# Fitting a helical minibinder to a Vagococcus recombinase

The target was a recombinase family protein from Vagococcus allomyrinae, possibly just one domain of it. The site was a largely helical surface bordered by loops, with a hydrophobic middle and charged edges.

Target sequence: MIGYSYYLSLTDKRKLEAAGCELIVSGKKELTEFESFKHFLAEYGHENIVLVSLESIGKKYTLLQLGTVITEIVERDISVQFIDLCLWDETEINHYYSVILALVERERAASRQRVIDGLDRVRKKGVQQGRPPVDQGIITSIRQCYEKERMSMRAIADKFNVSVGTVHKYSKEL

The starting binder had 64 residues, forming two helices joined by a loop: IDEFYELYKEARKNFIEQLDKFLDSIDDPNDDGDDEDYQDNLKDFLKFLKEYLDSLREIRRALA

Backbone model:
Amino acid sequence: MIGYSYYLSLTDKRKLEAAGCELIVSGKKELTEFESFKHFLAEYGHENIVLVSLESIGKKYTLLQLGTVITEIVERDISVQFIDLCLWDETEINHYYSVILALVERERAASRQRVIDGLDRVRKKGVQQGRPPVDQGIITSIRQCYEKERMSMRAIADKFNVSVGTVHKYSKEL
Amino acid sequence: IDEFYELYKEARKNFIEQLDKFLDSIDDPNDDGDDEDYQDNLKDFLKFLKEYLDSLREIRRALA
Repeated sequence: MIGYSYYLSLTDKRKLEAAGCELIVSGKKELTEFESFKHFLAEYGHENIVLVSLESIGKKYTLLQLGTVITEIVERDISVQFIDLCLWDETEINHYYSVILALVERERAASRQRVIDGLDRVRKKGVQQGRPPVDQGIITSIRQCYEKERMSMRAIADKFNVSVGTVHKYSKEL
Repeated sequence: IDEFYELYKEARKNFIEQLDKFLDSIDDPNDDGDDEDYQDNLKDFLKFLKEYLDSLREIRRALA
């Protein structure tokens, strides 16, 4: 059995030794936490791997990076045991992975939509030949929408294709 | 059994609350993306997920 912890404390080392790890690997500090663990899986992925917990990978990884690692573990059928989950069977571990991966997929979908929305805004600005300077007529119209028509700042921003900050600036100027 | 069911209900409620907090923190495109808040929210989500699944495990063992 081969233990891993990016930050190897004395407490974690003793836990990994007590679990029967004959080799304990610490993180490669020249690499990010995520890249260090990917390198470890590339070298030791066919061994029986032991972690104390998912925090053994590090403290600065994202949900998407965690999802990448879990996907590799599942798809390569890598043997990973967690000391903090030592009473869980394989089905319970797979449920743990499945919930994390479902959240990862939700985040991937949201990220794809933000990219698509950003590209659509750039296309629309390109067709409009760029953003014109804010002139006094638009400023007057913003103030009228705010004061007389009682429109929300977001509704005004959408109407005149300006930021909410721009609307706030010209609605509150005294 | 009833004691395990009450523990399960509390653990599920706590997990759903932490899931909602985490989703709110990542869905705000105007959030400045404080790395410490993100890591704390992810850590809390993983903690409460573990507690929720452990409560399900206890019910299965009690019914077996």

All structures and outcomes here were computed, not measured, with binding predicted from a model's scoring of the interface. Each mutant was built on the running best and compared with it.

## The hydrophobic middle

The first mutant combined I26V, F45W, L49K and K50Y and came out behind in the prediction. It could not be placed reliably on the target. In helix 2, F45 had rested on the target's L103, L49 on Y96, V99 and I100, and K50 on D84, L85 and W88. A charge at the greasy position 49 was a plausible liability, though the replacements were not tested separately.

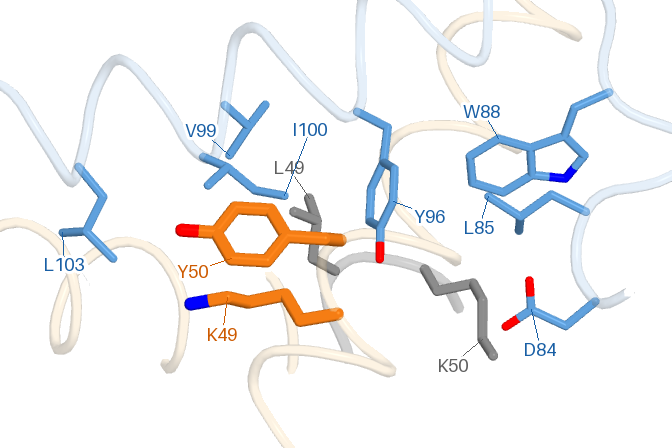
L49K and K50Y on the earlier pose near the target's W88, Y96, V99 and I100, with old side chains gray, new ones orange and target residues blue. These views use one predicted model apiece and draw its polar contacts as dashes; some don't hold up in repeat predictions, and the text doesn't count them.

F45L alone was predicted to stabilize the complex greatly. Leucine met the target's L103 just as phenylalanine had, but the surroundings changed. The binder's I26 now lay against A110 and hydrogen-bonded to R114 through its backbone, Y38 hydrogen-bonded to E107, and D27 no longer sat near the like-charged E107. Although the binder's L19 loosened from L103, the smaller side chain probably let the helices seat better. This became the running best.

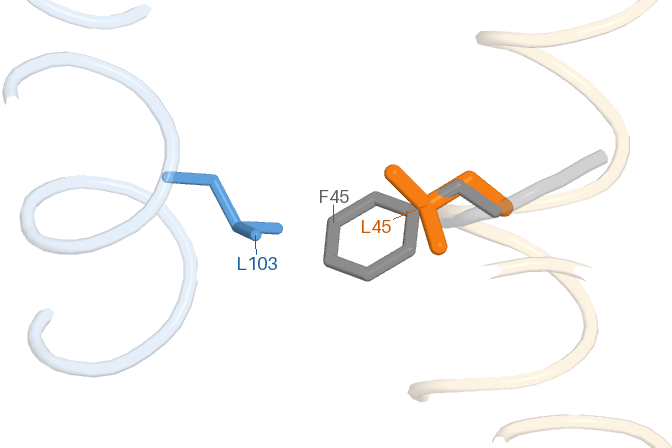
F45L beside the target's L103.

## The ends of helix 2

R60K left the prediction essentially unchanged and was not kept. The binder's arginine had formed a salt bridge with the target's E92, which lysine only grazed, suggesting that this outer bridge contributed little.

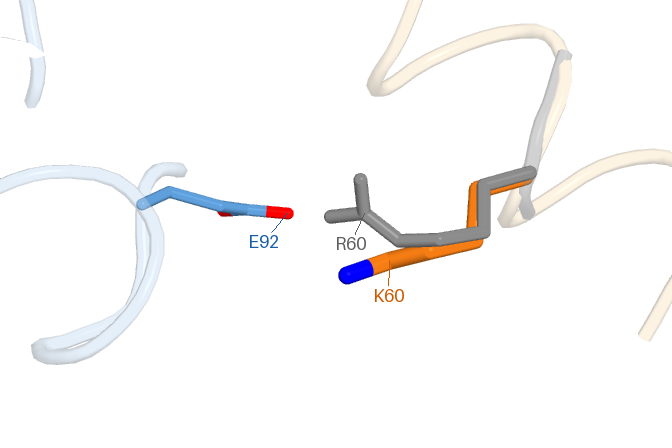
R60K beside the target's E92.

A mutant with L19F, Y38H, Q39N and K43T was far inferior by the score. The pose moved, and F19 reached the target's L103 and R106, but the shorter side chains in helix 2 gave up contacts. Y38 had packed on the target's T62 and hydrogen-bonded to E107 and the L63 backbone, whereas histidine merely brushed E107. N39 lacked glutamine's bond to the target's Y61 backbone, and T43 scarcely reached its E55.

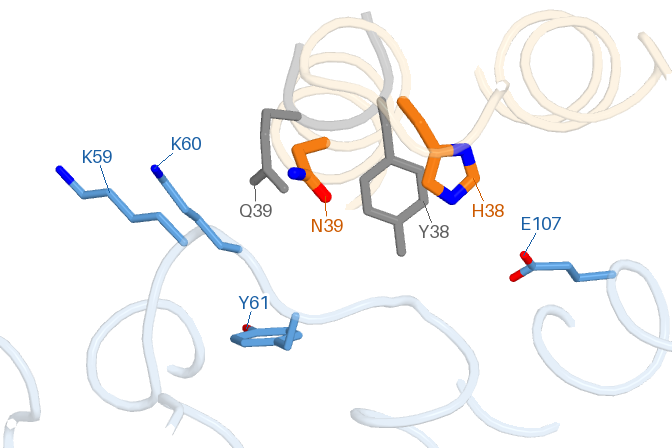
Q39N and Y38H near the target's K59, K60, Y61 and E107.

Together, D28E, Y38N, L46F and L53Q were predicted to destabilize the complex severely. No dependable pose emerged. The loop residue D28 had made no lasting contact, but L46 had sat against the target's L66 and I100, and L53 against W88 and Y96. Enlarging one leucine, making the other polar and removing the Y38 ring could each have hurt.

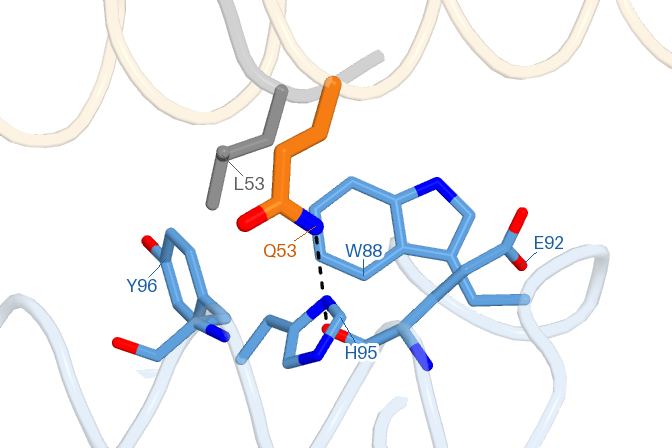
L53Q near the target's W88, E92, H95 and Y96.

The combination of F22Y, L46A, R57Y and R60M fell far behind in the prediction. It too lacked a trustworthy pose. F22 in helix 1 had touched the target's L63, so tyrosine brought a hydroxyl to a hydrophobic contact, while alanine at 46 probably left a gap. Both arginines that had paired with the target's E92 were also gone.

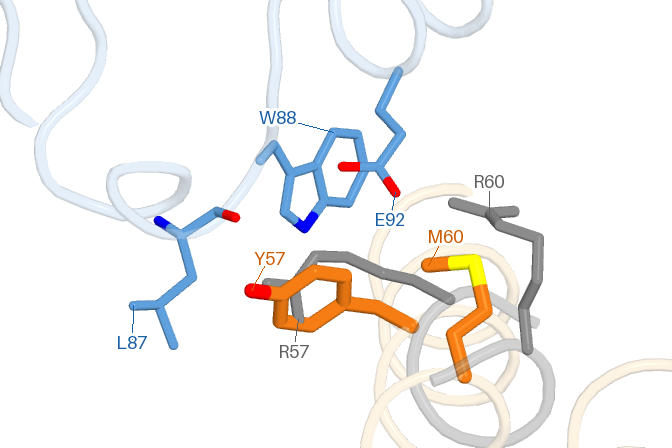
R57Y and R60M on the earlier pose near the target's L87, W88 and E92.

By the score, K43M was level with the running best, which stayed in place. Lysine had leaned on the target's E55, while methionine lay against its K59 and Y61 in a shifted pose. Position 43 apparently did not need a charge.

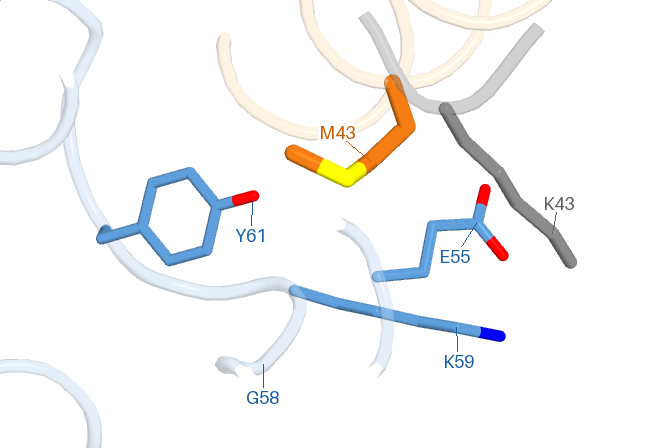
K43M near the target's E55, K59 and Y61.

## Helix 1 and the connecting loop

The mutant carrying I26V, D27A, L49V and D54E came out ahead in the prediction. At the end of helix 1, V26 kept the packing on the target's E107 and A110 and added S111, though the backbone bond to R114 was lost. A27 traded a salt bridge with R106 for contact with A110. In helix 2, V49 still met Y96 and V99, and E54 still hydrogen-bonded to W88. The binder's F15 and L19 also settled onto L103. Smaller side chains may have allowed a closer approach, but no single replacement could be credited. All four were carried forward as the running best.

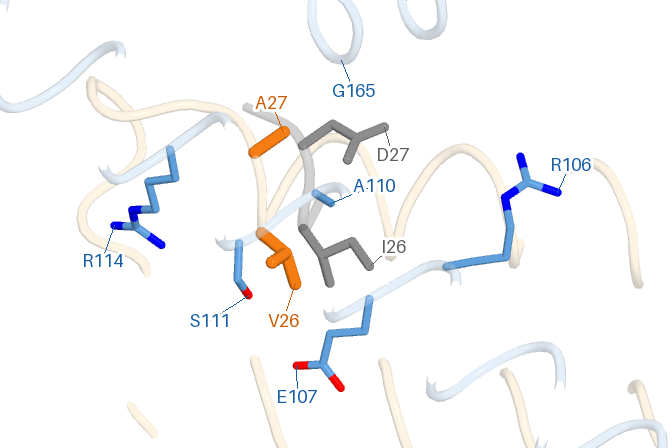
I26V and D27A near the target's R106, E107, A110, S111 and R114.

L23Y was predicted to destabilize the complex markedly. Like leucine, tyrosine packed on the target's R106, and it added a hydrogen bond to the L103 backbone. However, the binder's V26 left A110, P29 left R121, and Y38 lost its bond to E107. The larger ring seemed to gain one contact at its neighbors' expense.

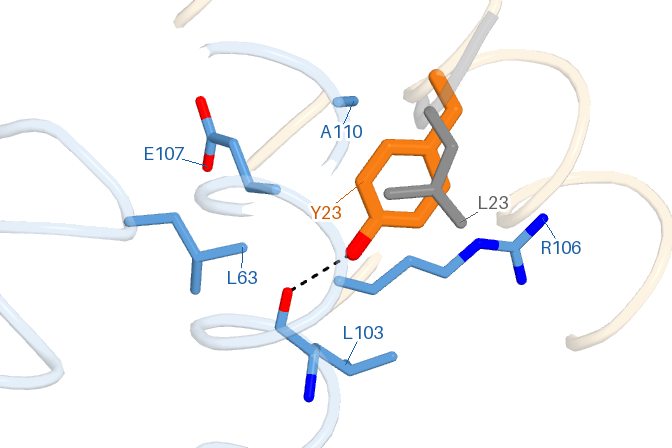
L23Y near the target's L103, R106, E107 and A110.

In the loop, D31P proved inferior by the score. The aspartate's backbone had hydrogen-bonded to the target's R114, while proline only skimmed T62 and E107. The backbones of the binder's L23 and V26 took up R114, but V26 and A27 came off A110. Proline's restricted geometry may have reshaped the turn.

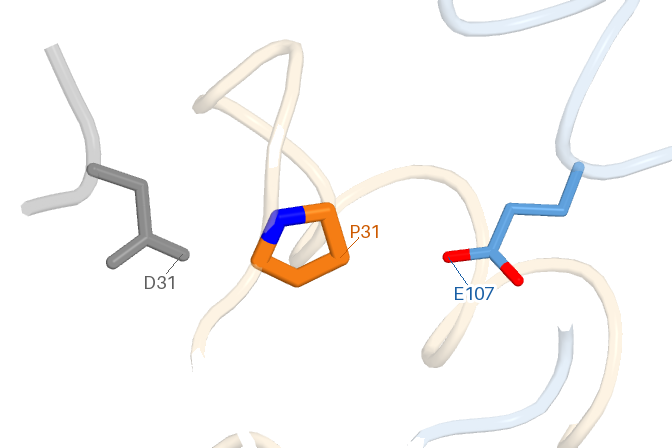
D31P beside the target's E107.

With L23R, P29Y, Y38R and L42V, the binder dropped far behind in the prediction. In the altered pose, R23 lost leucine's hold on the target's R106, and Y29 lay on the target's L63 and E107 instead of R121. V42 kept leucine's contacts with the target's T62 and L63. R38 gave up the tyrosine's hydrogen bonds and sat near the target's R114, where like charges probably repelled.

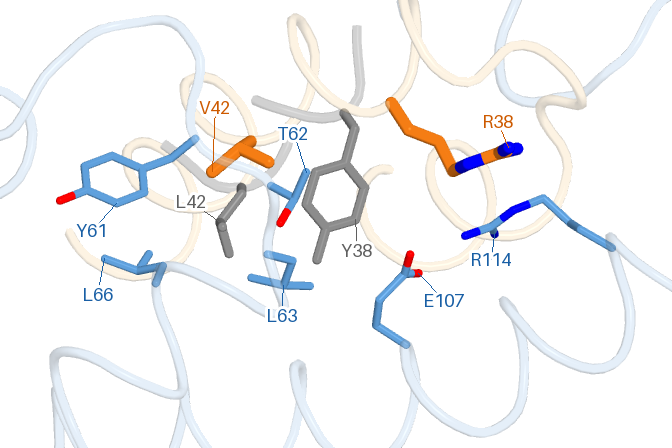
Y38R and L42V near the target's T62, L63, E107 and R114.

N30G was predicted to be strongly destabilizing. Asparagine had hydrogen-bonded to the target's R121, whereas glycine made no stable contact, and the binder's V26 and A27 lost their packing around A110. Removing the side chain altogether may have left the loop too flexible to position the end of helix 1.

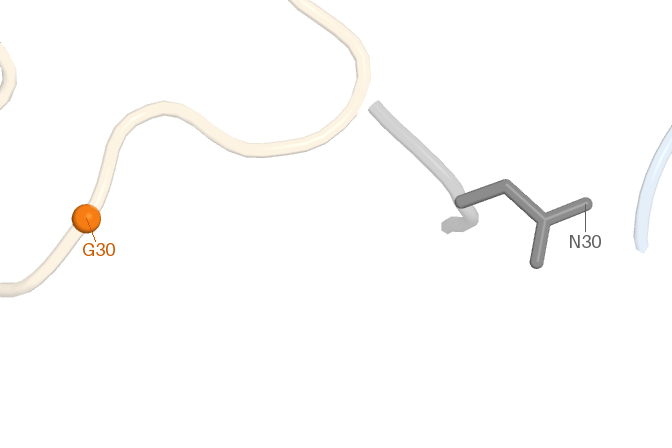
N30G in the binder, with no target residue close enough to be drawn.

## The rim and the Y96 patch

A27P, E54D, R57Y and R60K together were much inferior by the score. D54 kept the bond to the target's W88, and K60 kept the bridge to E92. Y57 gave up arginine's bonds to E92's side chain and the L87 backbone, but found H95 and the E92 backbone, while the binder's R61 took over the lost bonds. At the other end, P27 and V26 no longer packed on A110. Proline, which lacks the backbone NH used in a helix, may have distorted that end.

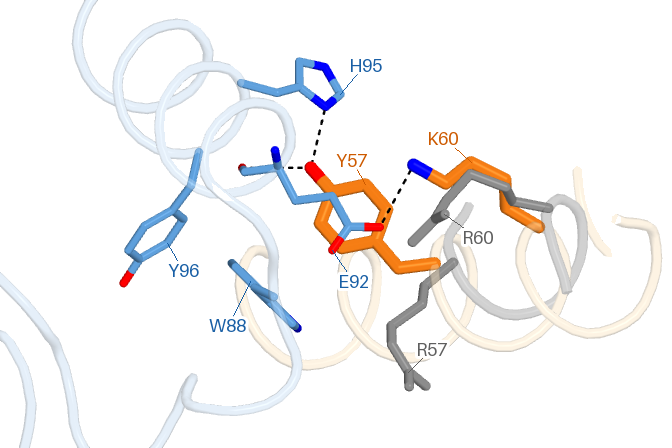
R57Y and R60K near the target's W88, E92, H95 and Y96.

The prediction put the V26Q, N30V, V49T and R60D mutant a long way behind. The pose shifted, with Q26 losing valine's fit against the target's E107, A110 and S111, and V30 making no steady contact with R121. T49 still touched Y96 and V99 but brought a hydroxyl to that greasy patch. D60 could not form a salt bridge with the likewise acidic E92.

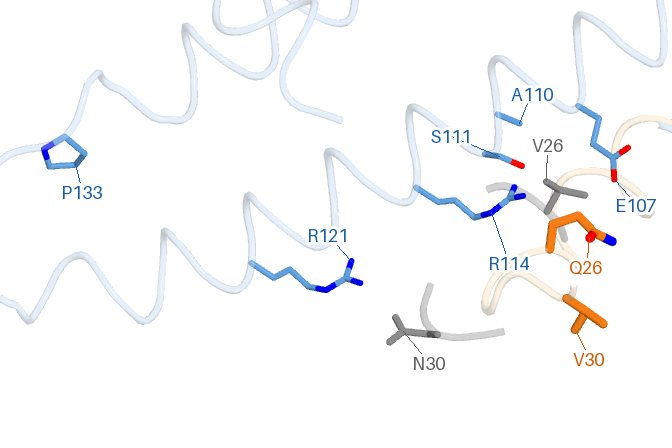
V26Q and N30V near the target's E107, A110, S111 and R121.

F22I, D28N, L42I and K50R were jointly predicted to cause a large loss of stability. The binder shifted, and I22 lost the ring's contacts with the target's L63 and E107, while I42 kept L63 but not T62. N28 stayed as peripheral as the aspartate had been. R50 exchanged lysine's salt bridge to the target's D84 and packing on Y96 for a bond to the D84 backbone and packing on D84, L85 and W88. The thinner packing around the target's L63 was one possible cause.

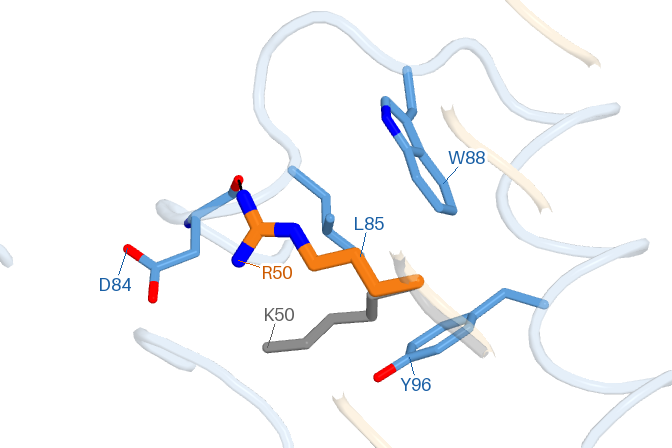
K50R near the target's D84, L85, W88 and Y96.

On its own, V49W came out far behind in the prediction. Tryptophan touched the same target residues as valine, Y96 and V99, but the binder's K50 left Y96, L53 left V99 and F15 left L103. The bulky ring probably propped the surfaces apart.

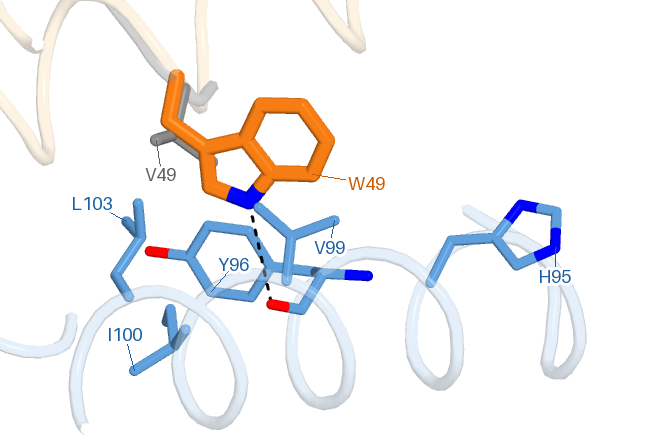
V49W near the target's Y96, V99, I100 and L103.

N30M made no real difference to the score and was not adopted. Methionine replaced the hydrogen bond to the target's R121 with packing on R121 and V162. Set beside the glycine mutant, this suggested that a side chain reaching R121 mattered more than the particular bond.

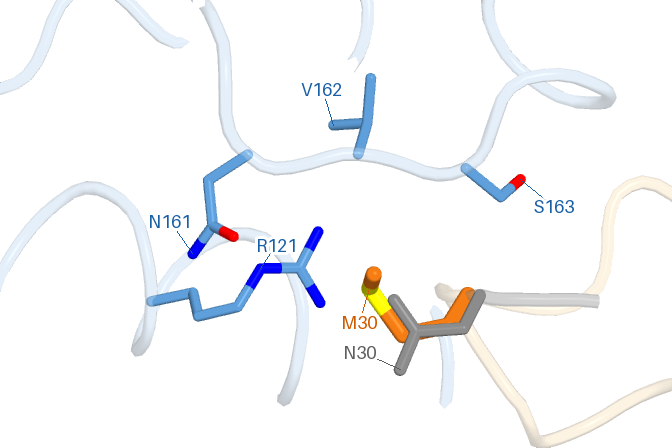
N30M near the target's R121 and V162.

The mutant with P29E, L42I, K43R and L53F was predicted to destabilize the complex heavily. Its placement was too uncertain to read new contacts. P29 had rested on the target's R121 and L42 on its T62 and L63, while K43 had hardly touched it. L53 had nestled among the target's W88, H95, Y96 and V99, where phenylalanine may have been too large.

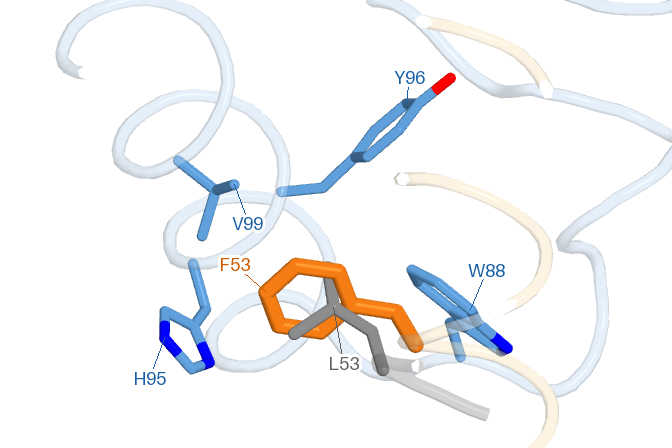
L53F on the earlier pose near the target's W88, H95, Y96 and V99.

## The whole interface

The overall best design carried I26V, D27A, F45L, L49V and D54E. It was far superior to the start by the score, and its interface was predicted with confidence.

Final sequence: IDEFYELYKEARKNFIEQLDKFLDSVADPNDDGDDEDYQDNLKDLLKFVKEYLESLREIRRALA

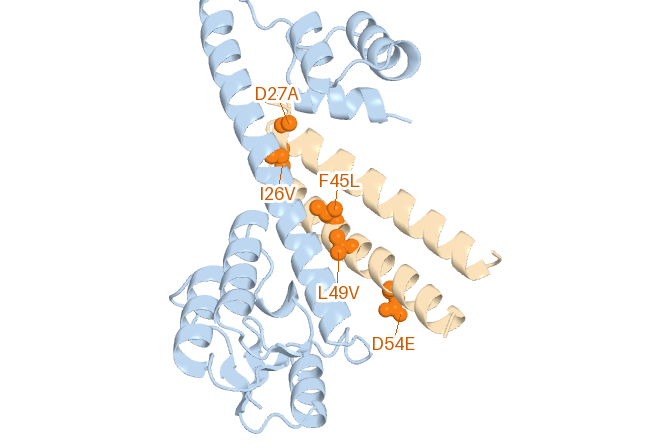
The final complex, with the target pale blue, the binder pale orange and the side chains that differ from the start as orange spheres.

The predictions favored modest aliphatic side chains along the target's hydrophobic middle: leucine at binder position 45 against L103, and valine at 49 against Y96 and V99. Leucines at 42, 46 and 53 and phenylalanine at 22 completed that surface, though they were only ever replaced in groups. On helix 1, the favored arrangement was leucine at 23 against the target's R106, with small residues at 26 and 27 against A110.

Around this core, the best prediction kept the binder's Y38 bonded to the target's E107 and L63 backbone, Q39 to its Y61 backbone, K50 to D84, E54 to W88 and R57 to E92. The loop did best with asparagine or methionine at 30 reaching the target's R121, and with D31 retained. Binder positions 43 and 60 tolerated methionine and lysine, respectively.

The clearest things to avoid, by these predictions, were large rings at binder positions 23, 45 and 49, glycine at 30 and proline at 31. A new hydrogen bond was a poor trade when the surrounding packing came loose.